Residue replacements in a minibinder against a bacterial PTS EIIA protein

The target was a bacterial PTS EIIA type-2 domain-containing protein.

Target sequence: MDLTDNLKRQNIFLKAKSTNRWDLINEMVDLAAKNREVEPSDSDEIKKSLIDREKSMSTGIGNGVAIPHCTTAKVQDIIIVISIIPRGLDFDSIDNQPVKIVILLLVPKNKLTQHIKTLANIAKLMSNENLRNKLLAIKTPDGIIKTIKDFEKVKR

Starting binder sequence: LVKKLRKKIKKLQKKVEKAKSFEEAAKITKQAAKRIVSEFKGKIPYLNLTYVPEEDYEKGTITYTFYFYIGLKEDGKEHKFIVKYTEPLPN

In silico complex, binder last:
Amino acid sequence: MDLTDNLKRQNIFLKAKSTNRWDLINEMVDLAAKNREVEPSDSDEIKKSLIDREKSMSTGIGNGVAIPHCTTAKVQDIIIVISIIPRGLDFDSIDNQPVKIVILLLVPKNKLTQHIKTLANIAKLMSNENLRNKLLAIKTPDGIIKTIKDFEKVKR
Amino acid sequence: LVKKLRKKIKKLQKKVEKAKSFEEAAKITKQAAKRIVSEFKGKIPYLNLTYVPEEDYEKGTITYTFYFYIGLKEDGKEHKFIVKYTEPLPN
């Protein structure tokens, strides 16, 4: 499954003000709720699930990338929110480097195999240094989507 | 390098089996992942570590499967390794 199949321009967050990963996760869920990707009344439950998962084991996979994620019954399909933070945030990443690209995933509870495949595909895609560098320089949601889609097509 | 990683994961599995809680198992596993990234710096473009819980009501247990997806520079391929930790379900 390609990342861009579930990626919407409204869920690309280039104006994050958070100074730590916990506040960023909260901001990204608030954006999803504002955009009706999740019900606003489910927002606190989803935030708690994401934060609990992050506390148990950091999702900072190295090279400036983190993939905060959880499974939840409150979504019908995979919801993706992307934040680009050139200044970097601490995510307790596996290589101890600041994170600049955050890809938040909400996965329906009964799609476990798809969950694992999606995480693996995102990690592999983000291992491309050229893609990461381009994403850090792009200033529009449409530019982010186009760039990711172009790199997914080349891998085919 | 795949052989070295397989050996390290085997040792990790033995340590994780002795953990007294999921929290301890997760800590041991994350520390091992950090050591792998540090030891093989420049040879591992990425290491994705995640876990999935699965309940078994017939056995009364919950198993946490830790997935390592490790990209290796030497062959340009992604290699999957797993480590499992099992504990009783709460009463």

All structures were computed, and effects on binding were predicted from them rather than measured.

Round 1 introduced Lys30His in the binder's second helix, where the lysine had formed a salt bridge with target Asp92 and a hydrogen bond to its backbone. The modelled interface improved greatly, and this design became the reference, the basis for further replacements and comparisons. His30 rested against target Met57 and Asp92, suggesting that a compact ring suited this partly nonpolar site better than a flexible, charged chain.

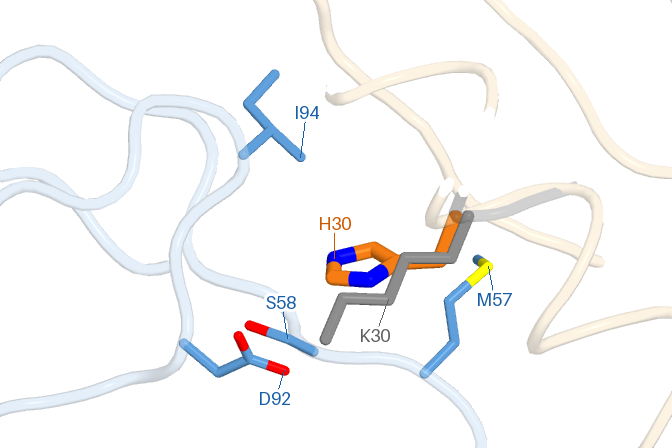
Lys30His, with the old side chain in gray, the new one in orange, and target Met57, Ser58, Asp92 and Ile94 in blue. The close-ups each come from a single predicted structure, whose polar contacts are dashed; the text counts only contacts that most of the models share.

Round 2 tested Phe66Leu in the binder's second strand, at a ring touching target Met57. The modelled interface deteriorated. Leucine still reached Met57, but neighbouring contacts shifted, and binder Thr50 lost its hydrogen bond to target Arg53. The larger ring may have supported the local packing better.

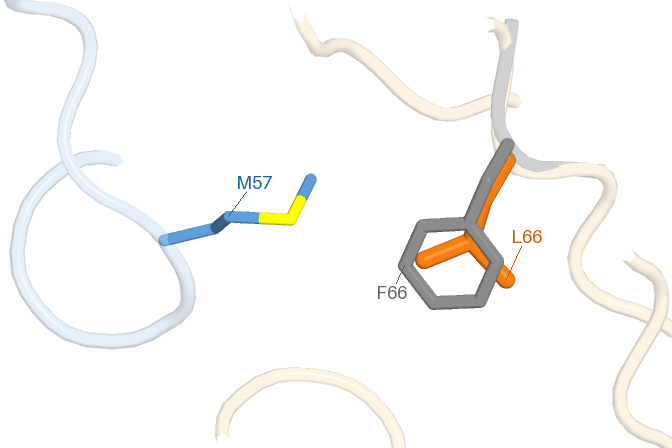
Phe66Leu beside target Met57.

In round 3, Tyr51Glu replaced a first-strand tyrosine that lay against target Arg53, Ser56 and Met57 and hydrogen-bonded to Ser56. A marked deterioration of the modelled interface followed. Glutamate formed a salt bridge with Arg53 but lost Ser56, so the charge pair apparently could not compensate for the ring and its hydroxyl.

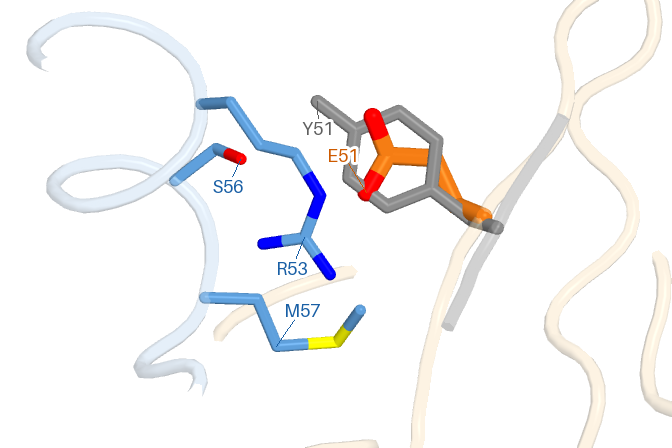
Tyr51Glu with target Arg53, Ser56 and Met57.

Round 4 combined Lys34Arg/Pro45Gly. Lys34, in the second helix, had contacted target Asp92, Ile94 and Asn96, while the backbone of first-strand Pro45 had hydrogen-bonded to target Asn63. The modelled interface improved, and both replacements entered the reference. Arg34 kept the Asp92 salt bridge and Ile94 contact and bonded to the target backbone at Asp92 and Ser93, whereas Gly45 only grazed the target. Either the new bonds or a freer backbone could have helped; this round alone could not separate them.

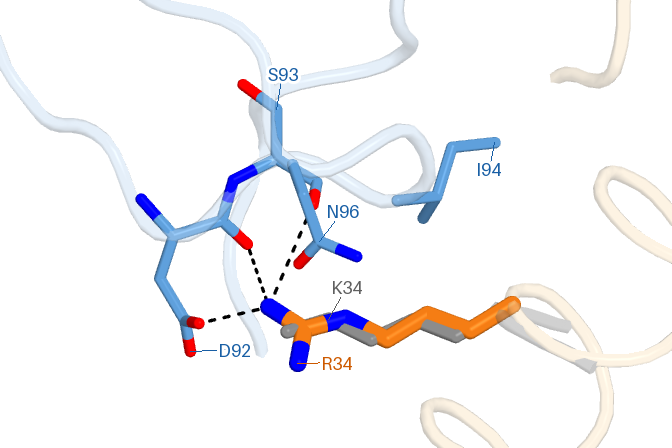
Lys34Arg with target Asp92, Ser93, Ile94 and Asn96.

Round 5 made Leu47Met/Tyr51Ile in the first strand, where Leu47 had touched target Ile94 and Tyr51 had spanned target Arg53, Ser56 and Met57. The modelled interface deteriorated sharply. Met47 retained its contact, but Ile51 did not reach Ser56, and binder Thr50 lost its hydrogen bonds to target Arg53 and His69. Removal of the tyrosine was the likelier cause, although it was not isolated.

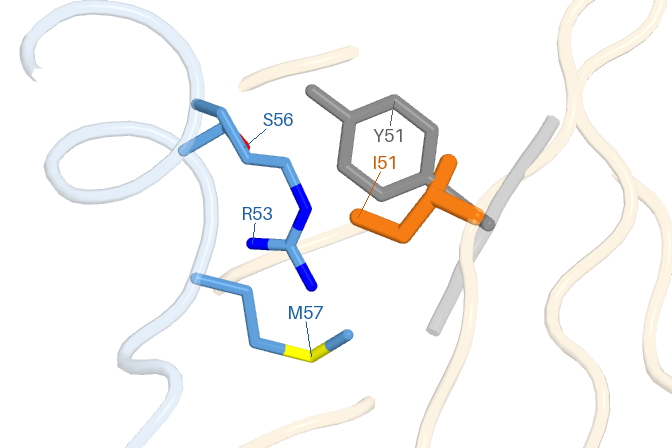
Tyr51Ile with target Arg53, Ser56 and Met57.

Tyr67Thr, in round 6, changed a second-strand residue resting on target Ile116. This left the modelled interface much poorer. Threonine made no lasting target contact, and binder Tyr46 parted from target Ala123. The short side chain probably could not cover the nonpolar surface of this target helix.

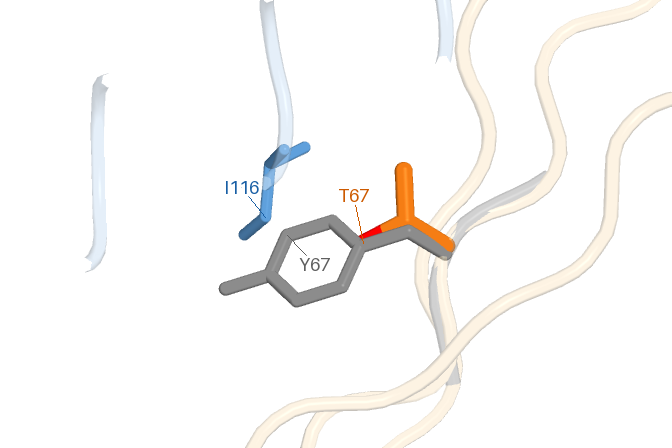
Tyr67Thr beside target Ile116.

Round 7 placed Ala26Lys/Arg34Leu in the second helix. Ala26 had only brushed target Ser56 and Met57, while Arg34 had bonded to the target's Asp92 loop. The modelled interface deteriorated substantially. Leu34 kept only target Ile94; Lys26 reached Ser56, against which binder Phe22 and Tyr51 no longer packed. Crowding by lysine, loss of polar contacts, or both may have been responsible.

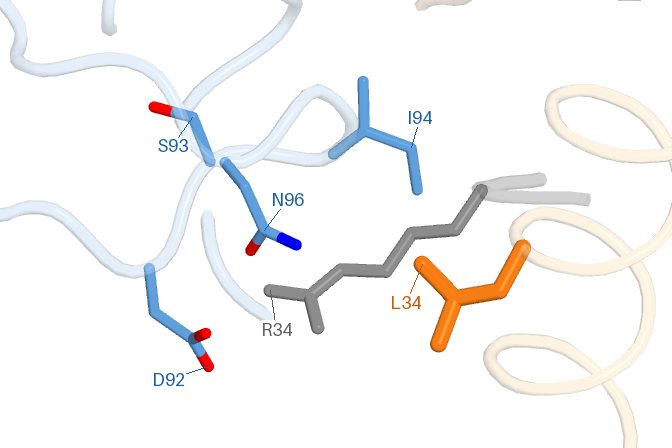
Arg34Leu with target Asp92, Ser93, Ile94 and Asn96.

In round 8, Ala26Thr/Tyr46Glu altered the same lightly engaged alanine and a first-strand tyrosine lying along target Ala123, Lys124 and Ser127. The result was a poorer modelled interface. Thr26 gained a hydrogen bond to the backbone of target Ser56, while Glu46 lost Ala123 and formed no salt bridge with Lys124. Reduced coverage of the helix was plausible as a cause, but neither replacement was tested alone.

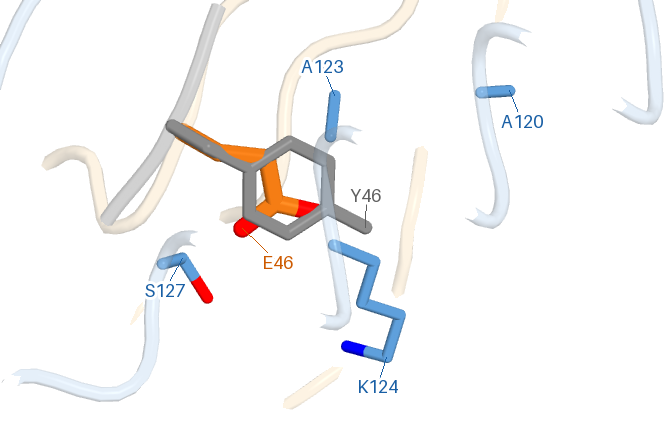
Tyr46Glu with target Ala120, Ala123, Lys124 and Ser127.

Round 9 applied Tyr69Gly to a second-strand residue contacting target Ile116 and Ala120. The modelled interface deteriorated. Glycine maintained neither contact, which probably exposed the nonpolar patch and may also have loosened the strand.

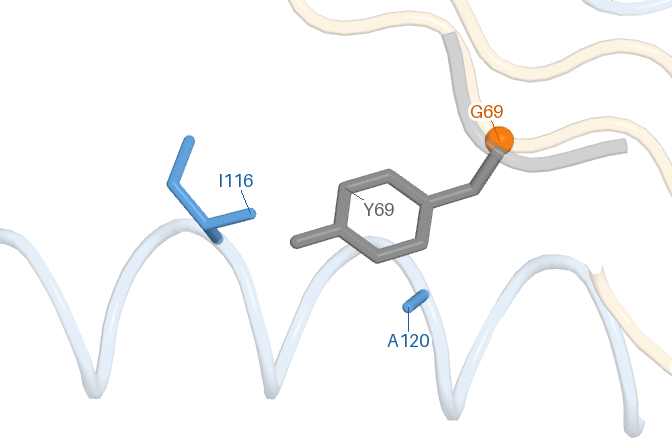
Tyr69Gly with target Ile116 and Ala120.

Round 10 examined Leu49Ala, at a first-strand leucine set against target Met57. Here the modelled interface deteriorated greatly. Alanine scarcely reached Met57, and binder Tyr46 lost target Ala123, consistent with a packing gap that disturbed the seating of the strand.

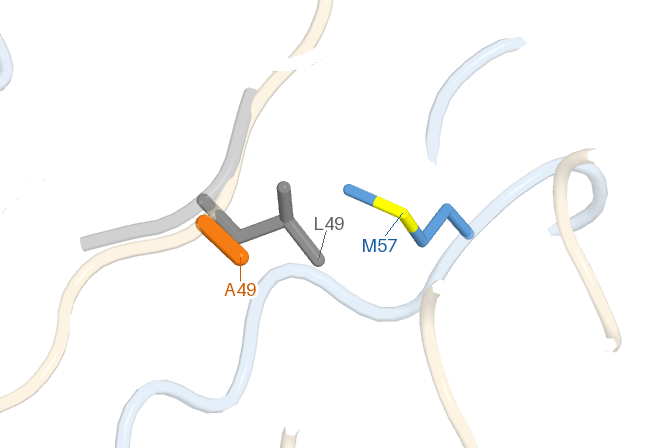
Leu49Ala beside target Met57.

In round 11, Arg34Lys replaced the arginine that engaged target Asp92, Ser93 and Ile94. The modelled interface was essentially unchanged, and the reference kept arginine. Lysine preserved the salt bridge and packing, exchanging the backbone bonds for a hydrogen bond to target Asn96. This pointed to Pro45Gly as the likelier source of the gain in round 4.

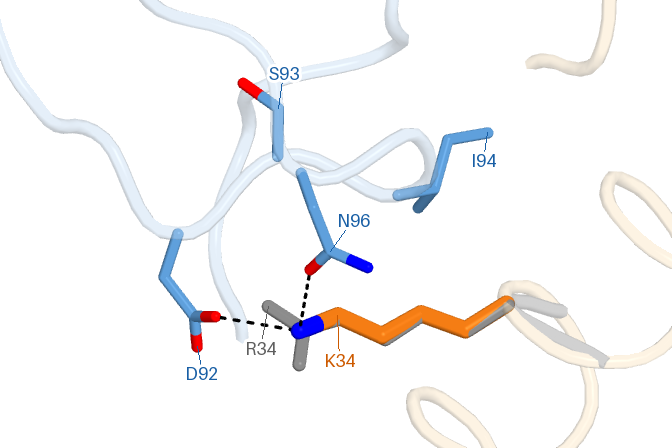
Arg34Lys with target Asp92, Ser93, Ile94 and Asn96.

Round 12 introduced Asn48Leu in the first strand, where asparagine had touched target Leu119 and Ala123. The modelled interface improved markedly, and the reference now carried Leu48 alongside His30, Arg34 and Gly45. Leucine settled against target Leu119 and Ala120, and binder Thr50 gained contact with target Ile116. This nonpolar helix face probably favored a hydrocarbon side chain over an amide, which is costly to bury without hydrogen bonds.

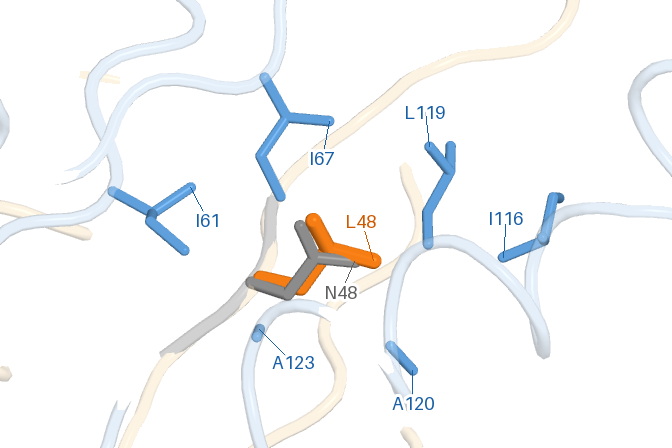
Asn48Leu with target Ile61, Ile67, Ile116, Leu119, Ala120 and Ala123.

Round 13 paired Thr50Ile/Tyr51Asn. Thr50 had hydrogen-bonded to target Arg53 and His69 and touched target Ile116 and Leu119; Tyr51 had covered target Arg53, Ser56 and Met57. The modelled interface deteriorated severely. Ile50 kept the packing but lacked a hydroxyl for the bonds, and Asn51 merely skimmed Met57. Both losses may have contributed.

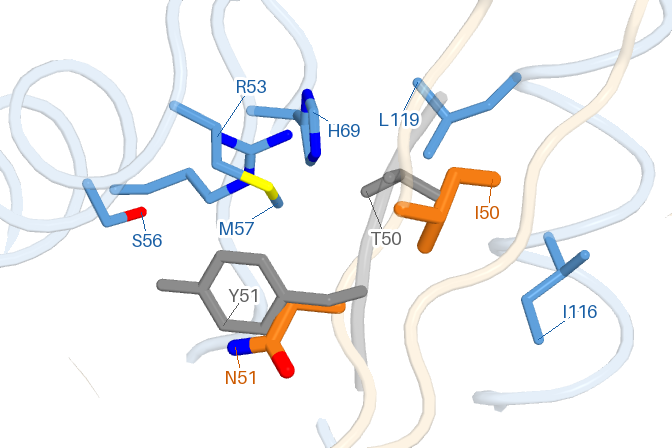
Thr50Ile/Tyr51Asn with target Arg53, Ser56, Met57, His69, Ile116 and Leu119.

Arg34Thr followed in round 14, when the arginine was contacting target Asp92, Ser93, Ile94 and Asn96. The modelled interface held roughly steady, and the reference was retained. Threonine touched only Ile94, while binder His30 gained a hydrogen bond to the Asp92 backbone. The salt bridge therefore seemed dispensable, perhaps because the histidine compensated.

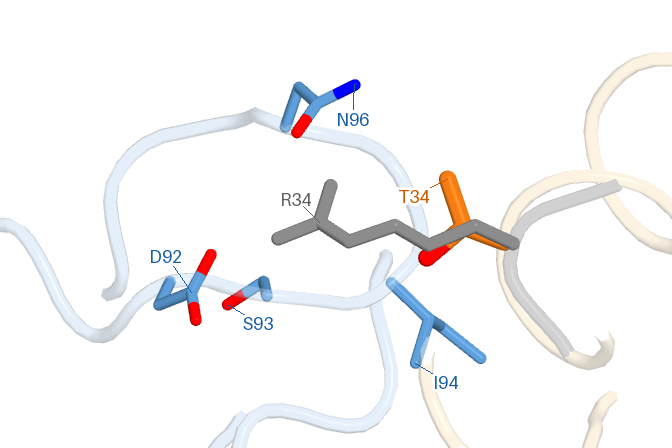
Arg34Thr with target Asp92, Ser93, Ile94 and Asn96.

Round 15 tested His30Tyr/Tyr69Met. His30 had by then lain against target Met57, Ser58 and Ile94, and Tyr69 against target Ile116 and Ala120. The modelled interface deteriorated. Both new residues kept those partners, and Tyr30 added bonds to the target backbone. However, binder Leu47 and Thr50 lost some packing, and binder Glu78 lost its salt bridge to target Lys117. These indirect losses may have outweighed the gains, though neither replacement could be singled out.

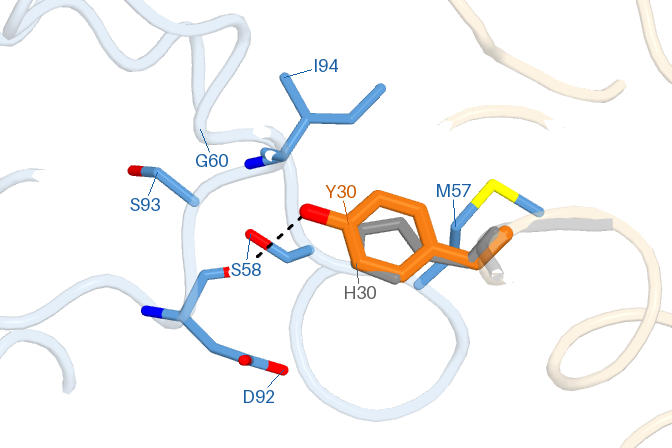
His30Tyr with target Met57, Ser58, Gly60, Asp92, Ser93 and Ile94.

Round 16 repeated Arg34Lys with Leu48 present, again at the arginine bonded to the target's Asp92 loop. Little changed in the modelled interface, and the reference stood. Lysine retained target Asp92, Ile94 and Asn96, further suggesting that arginine's backbone bonds added little.

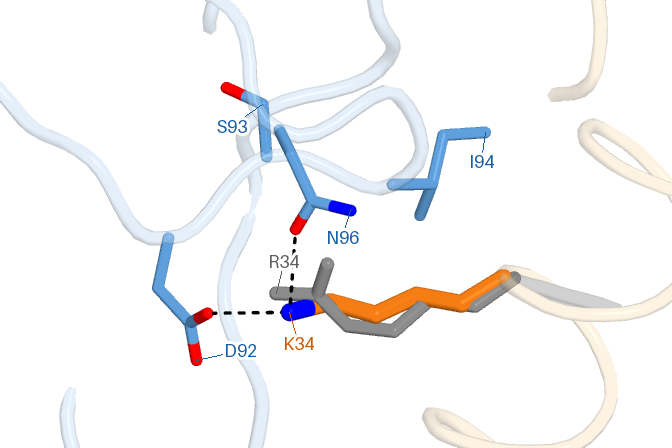
Arg34Lys beside target Asp92, Ser93, Ile94 and Asn96.

In round 17, Ala26Met/Tyr51Glu changed an alanine now touching target Met57 and the tyrosine spanning target Arg53, Ser56 and Met57. A large deterioration of the modelled interface resulted. Met26 contacted Ser56 instead, and Glu51 made only a salt bridge to Arg53. Given round 3, the glutamate may have sufficed to explain this, leaving the effect of methionine unresolved.

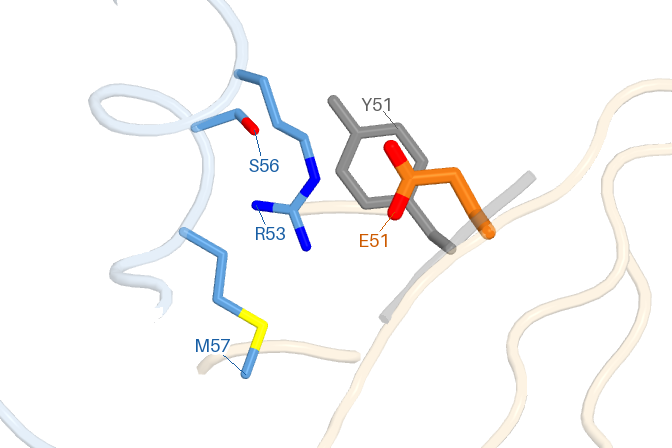
Tyr51Glu beside target Arg53, Ser56 and Met57.

The best design overall came from round 12 and carried Lys30His/Lys34Arg/Pro45Gly/Asn48Leu. Its interface was predicted with confidence and was greatly improved over the starting model.

Final binder sequence: LVKKLRKKIKKLQKKVEKAKSFEEAAKITHQAARRIVSEFKGKIGYLLLTYVPEEDYEKGTITYTFYFYIGLKEDGKEHKFIVKYTEPLPN

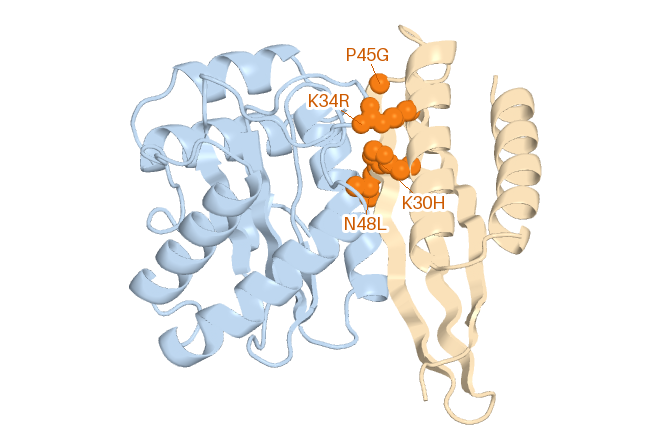
The final complex, with the target in pale blue, the binder in pale orange, and side chains differing from the start as orange spheres.

Overall, the predictions favored close packing on two target surfaces. Along the helix from target Ile116 to Ser127, they favored nonpolar leucine at binder position 48 and aromatic residues at 67, 69 and probably 46. Around target Met57, they favored binder His30, Leu49, Phe66 and especially Tyr51, which combined ring packing with a hydrogen bond to target Ser56. Evidence for glycine at binder position 45 and a hydroxyl at 50 was less direct, while position 34 accepted arginine, lysine or threonine. The predictions argued against shrinking the packing residues or trading an interface tyrosine for a charge, and no design with a larger residue at binder position 26 improved, although each also carried another replacement.